User: The target is the Pilin A4 domain-containing protein from Deinococcus.

Target sequence: MSRSPLLLMTFPVLLASCSGTFEAHNEKRARQLRHDNALYFRTQCVTALERARATATPQQLPAGLNGQPCTSALLGDYALSDDMAATVKASVVTLDPQRLSDYTVTVTSLNDETFRYVDRGDAEAAAEQAGTYTEAAPDVTSEDTDSSTLNVQEQTP

Starting minibinder sequence: GIEIEVDFENFTEEDLEEIMEEIKEQVKGMSPEEIKKEIIEFMNELHESEQEFAKEIGGKNMGAYQKGSENLRKIFKHIYRYLKKLQ

A model of the two together, with the target as the first chain:
Amino acid sequence: MSRSPLLLMTFPVLLASCSGTFEAHNEKRARQLRHDNALYFRTQCVTALERARATATPQQLPAGLNGQPCTSALLGDYALSDDMAATVKASVVTLDPQRLSDYTVTVTSLNDETFRYVDRGDAEAAAEQAGTYTEAAPDVTSEDTDSSTLNVQEQTP
Amino acid sequence: GIEIEVDFENFTEEDLEEIMEEIKEQVKGMSPEEIKKEIIEFMNELHESEQEFAKEIGGKNMGAYQKGSENLRKIFKHIYRYLKKLQ
């Protein structure tokens, strides 16, 4: 399992065995799989955070989780596995120091793509209703103008 | 425990409200500690069900998988708000 990224995808993939004219096809598919892996990882991390937050007493995330990956032991049984983490370049959980119930997940794919999810509790529900989830949330860090405090300093424009 | 069927692919805001009403009905009469325990178990079961849904759609449709995950997140967010108000 060390560096076999395609075998980590749950697809029925034996494509590496006879790859003659498949070489260009495999590269495009590998890039797509790395893209999809990062989206999947982000979803799993958000789900883990939602479970951890809802079940904690008080219902918030541990302060030490701020700046940690989704594999952090502070997530206890909800922490994502090292095998799953190998499918992405990095993950970071960011907490609001004033409201430890609010979080942002930032995932960097093996293609160096950045995917974000911002949770602001009740404000997130309003943002989803007012627009699309992918557009209303600050996860569109490529906008740069709107998220200058959060994303521009850390990722490539 | 809490027994509710969720269609992760064809999920609406009305379904979300029905799920929350059903949760409240099925935990009626329980103490706050019992409610929290039952809801934690339900969240685990729902997560497992979403994982099974994701396996069924596998690589066929990432959009449908993401939609199912978004619906699970909405349910968990409402559960979080409900548990917070039980204080």

All structures and binding outcomes here are computer predictions, not measurements.

What does the binder edit Gln51Arg do in the first step?

Model: The modelled interaction gets weaker, so the starting design remains the incumbent, the best so far. Gln51, on the binder's second helix, hydrogen-bonds to target Gln44. Arginine finds no lasting partner, and the binder shifts. A neutral amide, able to both donate and accept hydrogen bonds, seems to suit this spot better than a long, charged side chain.

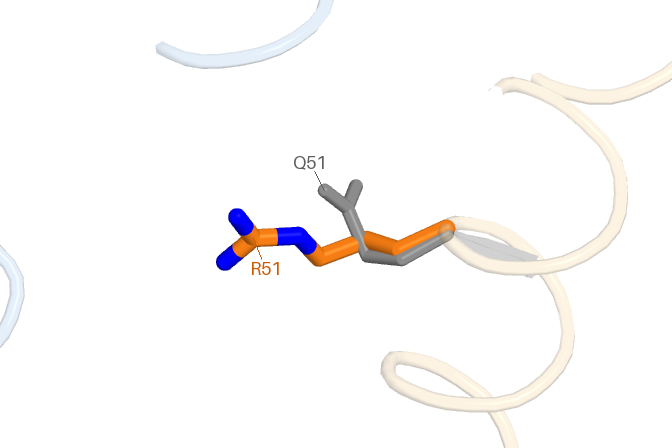
Gln51Arg, with the old binder laid onto the new pose, the old side chain gray and the new one orange; target residues, otherwise blue, are too distant to be drawn. Only one of the repeated predictions is pictured each time, with dashes for its possible hydrogen bonds; the text counts only contacts that most of the models share.

User: What about His47Phe + Tyr80Met?

Model: The pair is predicted to diminish binding sharply and is dropped. On the second helix, phenylalanine keeps histidine's packing against target Arg51 and adds Thr47. On the third, Tyr80 rests against target Arg53, Ala54 and Gln59, whereas methionine reaches only Gln59. Binder Lys36 also loses its hold on target Thr55 and Ala56. Losing the broad tyrosine ring may matter, but the edits cannot be judged separately.

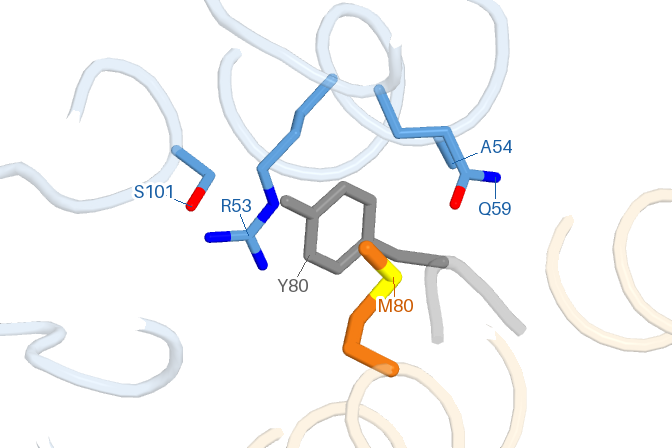
Tyr80Met beside target Arg53, Ala54, Gln59 and Ser101.

User: How does Ile40Ser + Glu50Ser fare?

Model: Predicted binding is essentially unchanged, and the incumbent stays. Both edits lie on the second helix. Ile40 packs against target Thr55, while serine only grazes Thr55 and Tyr78. Binder Glu50 has just a faint contact with target Gln44, which serine gives up. The binder shifts, and its Lys36 loses a hydrogen bond to the target's Thr55 backbone. Neither original side chain appears essential here.

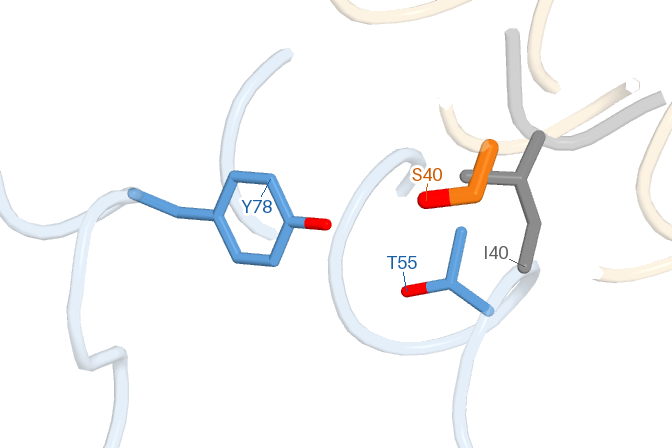
Ile40Ser near target Thr55 and Tyr78.

User: And Tyr80Lys?

Model: This weakens the modelled interaction, so tyrosine stays. Lysine forms a salt bridge with target Asp119 and still touches Arg53, but it brings a like charge close to that arginine and leaves Ala54 and Gln59. The binder shifts, gaining some contacts along its second helix while its Phe76 comes away from target Arg51. Repulsion and lost ring packing plausibly outweigh the gains.

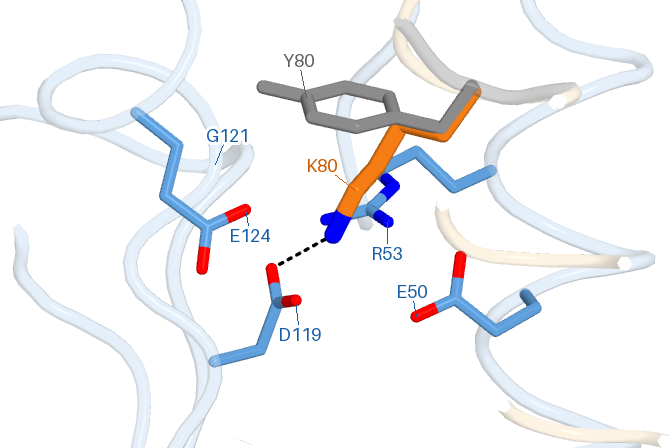
Tyr80Lys near target Glu50, Arg53 and Asp119, with the old binder laid onto the new pose.

User: The next step is Phe76Trp + Lys77Ile. What happens?

Model: The modelled interaction gets much weaker, and neither edit is kept. On the incumbent's third helix, Phe76 lies against target Thr47 and Arg51, and binder Lys77 forms salt bridges with target Asp119 and Glu124. The variant cannot be placed reliably, so its contacts are unknown. The larger tryptophan might crowd the interface, though either edit could be responsible.

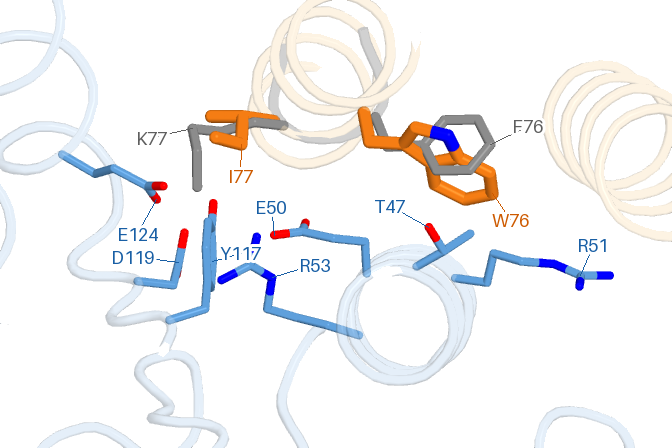
Phe76Trp + Lys77Ile laid onto the earlier pose, near target Thr47, Arg51, Asp119 and Glu124.

User: What does Met43Arg do?

Model: It is predicted to diminish binding greatly, leaving the incumbent in place. Met43, on the second helix, packs against target Arg51 and Ala54. With arginine, no dependable bound arrangement emerges. A likely reason is that a flexible, nonpolar side chain gives way to a positive charge beside the target's own arginine.

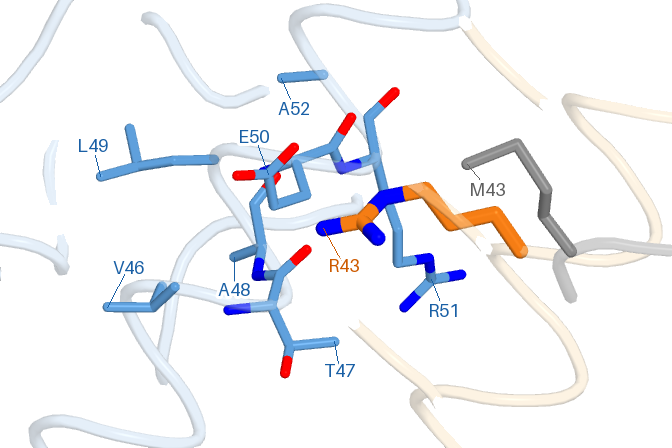
Met43Arg laid onto the earlier pose, near target Thr47, Glu50 and Arg51.

User: How about Lys77Ala?

Model: The modelled interaction gets stronger, and this variant becomes the incumbent. Alanine gives up the salt bridges to target Asp119 and Glu124 and makes no lasting contact itself. The binder shifts, however: its Gln66 hydrogen-bonds to the backbone of target Asp36, and its Ser69 packs against target Tyr40 and hydrogen-bonds to Gln44. In exchange, binder Tyr80 and Lys84 let go of target Gln59, and the tyrosine also leaves target Ala54. The small side chain may let the third helix settle more favorably, showing that a salt bridge is not always worth keeping.

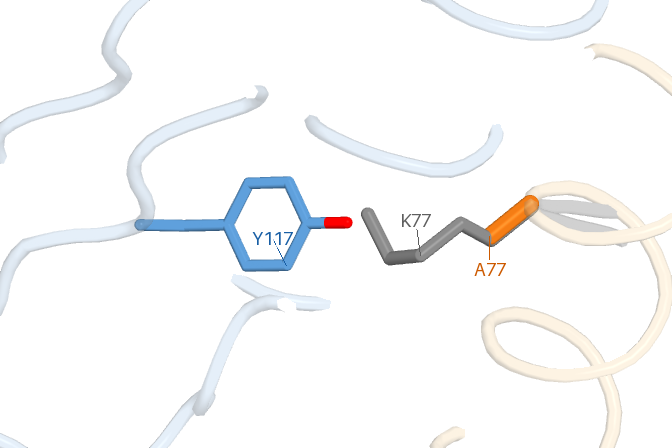
Lys77Ala near target Tyr117, with the old binder laid onto the new pose.

User: From that incumbent, what does His47Asp + Lys84Tyr give?

Model: A far weaker modelled interaction, so both edits are discarded. Binder His47 now hydrogen-bonds to target Arg51 as well as packing against it, and binder Lys84 forms a salt bridge with target Asp122. The variant's placement is too uncertain to interpret. Aspartate might pair with arginine but lacks a ring for packing, while tyrosine cannot keep a salt bridge. Either loss could contribute.

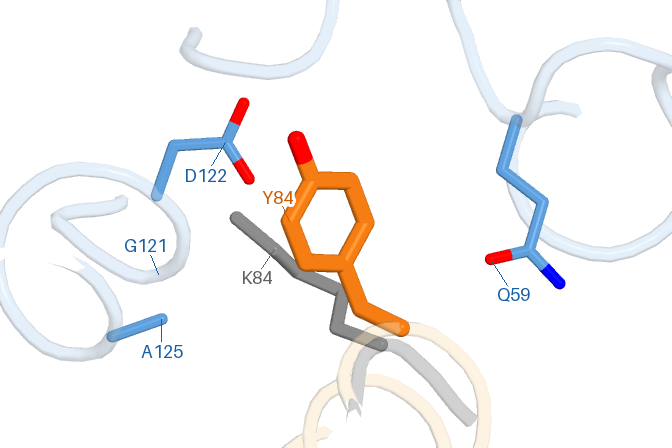
Lys84Tyr laid onto the earlier pose, near target Gln59, Gly121, Asp122 and Ala125.

User: What is the effect of Leu83Ser?

Model: Predicted binding diminishes steeply, and leucine stays. Near the end of the third helix, Leu83 packs against target Ala54, whereas serine merely brushes Gln59. Small gains elsewhere come with losses: binder Lys36 gives up its hydrogen bonds to target Ala56 and Thr57, and binder Met43 leaves target Arg51. Leucine's nonpolar bulk probably helps seat this end of the interface.

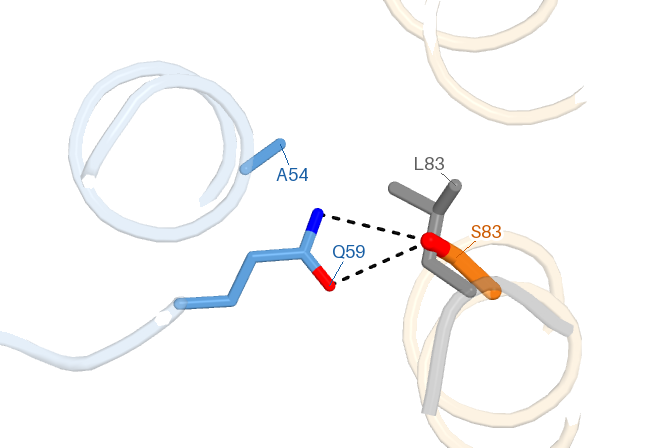
Leu83Ser beside target Ala54 and Gln59.

User: And Lys36Tyr?

Model: The modelled interaction becomes much weaker, so the incumbent holds. From the second helix, Lys36 lies along target Thr55 and hydrogen-bonds to Thr57 and the Ala56 backbone. The tyrosine variant has no trustworthy placement. A rigid ring presumably cannot reproduce lysine's flexible reach to the oxygens where the target's helix turns into a loop.

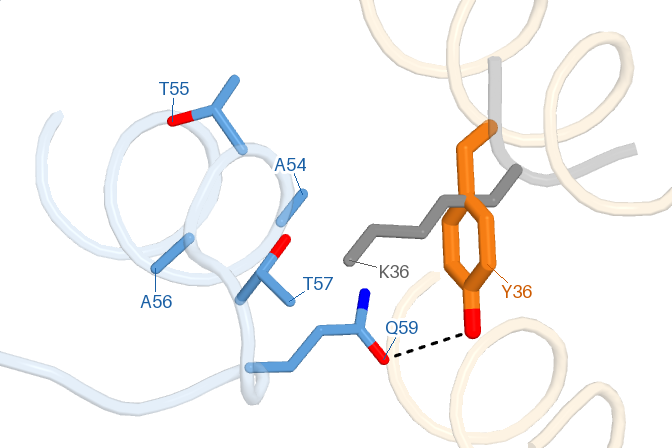
Lys36Tyr beside target Thr55, Ala56 and Thr57.

User: What comes of Glu50Gln in the binder?

Model: It is predicted to diminish binding and is not carried forward. Glutamate only skims target Tyr40 and Gln44, while glutamine makes a hydrogen bond to Gln44. That looks like a gain, so the contacts do not explain the outcome.

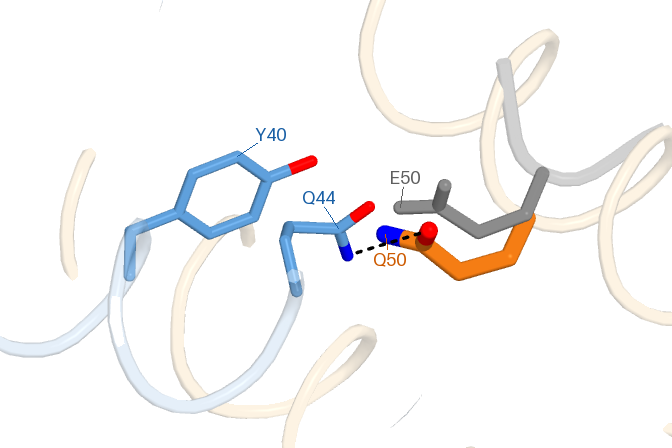
Glu50Gln near target Tyr40 and Gln44.

User: How does the step with Tyr65Val turn out?

Model: This edit is predicted to boost binding and joins Lys77Ala in the incumbent. On the third helix, valine packs against target Tyr40, as tyrosine does. Binder Gln66 trades its hydrogen bond to the target's Asp36 backbone for one to Thr43. Binder Met62 also leaves target Asp36, and binder Arg81 gains packing against target Tyr133. A compact nonpolar side chain seems sufficient here, and it may give its neighbors room to rearrange.

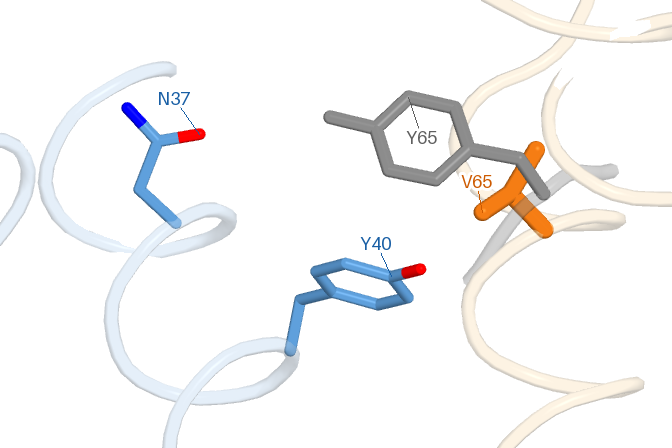
Tyr65Val beside target Asn37 and Tyr40.

User: What about Arg73Val + Arg81Lys?

Model: Together they strengthen the modelled interaction, and both enter the incumbent. These are third-helix positions. Arg73 packs against target Val46 and Tyr117 and hydrogen-bonds to the latter; valine loses that bond but keeps the packing and adds target Thr43. Binder Arg81 lies against target Glu124, Ala125 and Tyr133, with salt bridges to Glu124 and Glu128; lysine keeps only the Glu124 bridge. Binder Ser69 also replaces Gln66 as the hydrogen-bond partner of target Thr43. Valine may suit its largely nonpolar patch, but neither edit can take the credit alone.

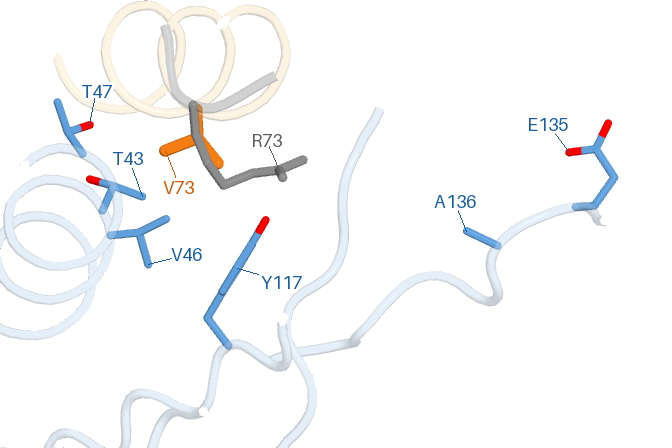
Arg73Val among target Thr43, Val46, Thr47 and Tyr117.

User: What happens with Ser69Leu + Lys81Tyr?

Model: The modelled interaction gets far weaker, and the pair is set aside. Ser69, on the third helix, fits against target Tyr40 and hydrogen-bonds to Thr43 and Gln44. Leucine has no hydroxyl for those bonds and finds no stable contact. At binder position 81, tyrosine exchanges the salt bridge with target Glu124 for packing against Ala137 and Pro138. The binder sits differently altogether, perhaps because it loses polar anchors at both positions.

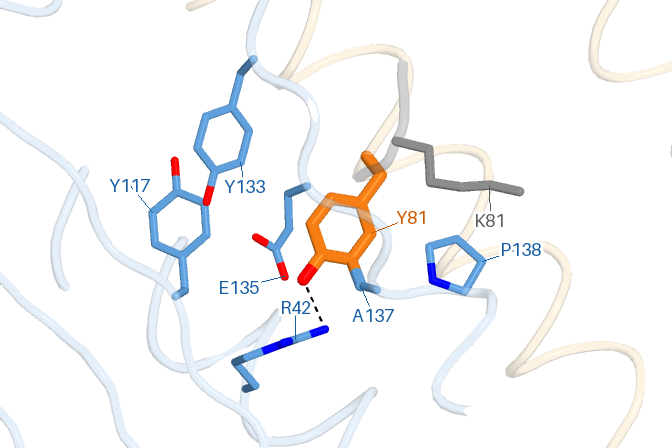
Lys81Tyr near target Tyr133, Ala137 and Pro138, with the old binder laid onto the new pose.

User: And Val73Arg + Tyr80Met?

Model: Binding is predicted to diminish, so the incumbent is unchanged. Arginine keeps valine's packing partners, adds target Thr47 and restores the hydrogen bond to Tyr117. Binder Tyr80 now packs against target Arg53 and Gly121 and hydrogen-bonds to Asp122, while methionine offers only packing, against target Glu50, Arg53 and Ala54. The binder shifts, gaining some contacts but losing hydrogen bonds from its Gln66 and Ser69. Every replacement of Tyr80 so far accompanies weaker predicted binding, which suggests that tyrosine matters, although methinine is not tested alone.

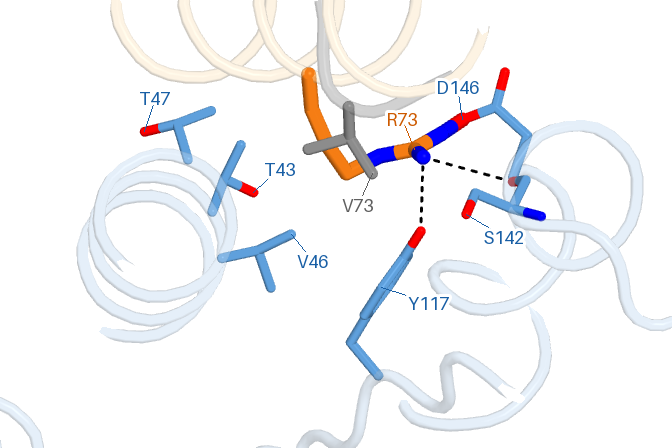
Val73Arg among target Thr43, Val46, Thr47 and Tyr117.

User: What does Lys81Tyr do by itself?

Model: It greatly weakens the modelled interaction, and lysine stays. Tyrosine cannot form the salt bridge to target Glu124, and the variant has no reliable bound position. This edit is therefore enough for a large predicted loss even with binder Ser69 intact, which leaves the separate cost of Ser69Leu unknown. A positive charge appears to suit this acidic part of the target.

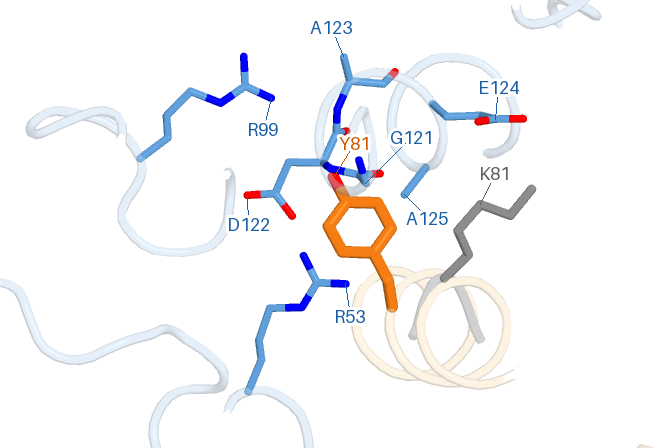
Lys81Tyr laid onto the earlier pose, near target Asp122, Glu124 and Ala125.

User: Which design is best overall?

Model: It is the incumbent carrying Tyr65Val + Arg73Val + Lys77Ala + Arg81Lys, all on the third helix. Its modelled interaction is much stronger than that of the starting design, and its interface is predicted with confidence.

Final sequence: GIEIEVDFENFTEEDLEEIMEEIKEQVKGMSPEEIKKEIIEFMNELHESEQEFAKEIGGKNMGAVQKGSENLVKIFAHIYKYLKKLQ

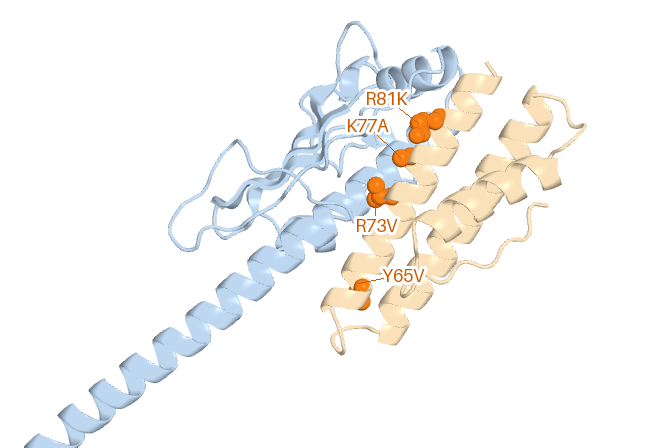
The whole final complex, with the target pale blue, the binder pale orange and the side chains that differ from the start as orange spheres.

User: What does this target want from a binder?

Model: The predictions favor two binder helices lying along the target helix that runs through Tyr40 and Thr55. On the binder's second helix, they favor flexible Lys36 for hydrogen bonds to target Ala56 and Thr57, nonpolar Met43 against target Arg51 and Ala54, and the neutral amide of Gln51 facing target Gln44. Binder Asn44 and His47 hydrogen-bond to target Arg51, though neither is tested alone.

On the third helix, they favor compact side chains at 65 and 77, leucine at 83 against target Ala54, tyrosine at 80 beside target Arg53 and Asp122, and a positive charge at 81 facing target Glu124. The binder's small, polar Ser69, nonpolar Val73 and aromatic Phe76 fill the middle of the interface, although the evidence for them comes from paired edits.

The predictions disfavor positive charges beside target Arg51 or Arg53, arginine at binder position 51, tyrosine at 36 or 81, and serine at 83. They also caution against judging an edit by its own contacts: Glu50Gln adds a hydrogen bond yet diminishes predicted binding, while Lys77Ala removes salt bridges and is predicted to boost it.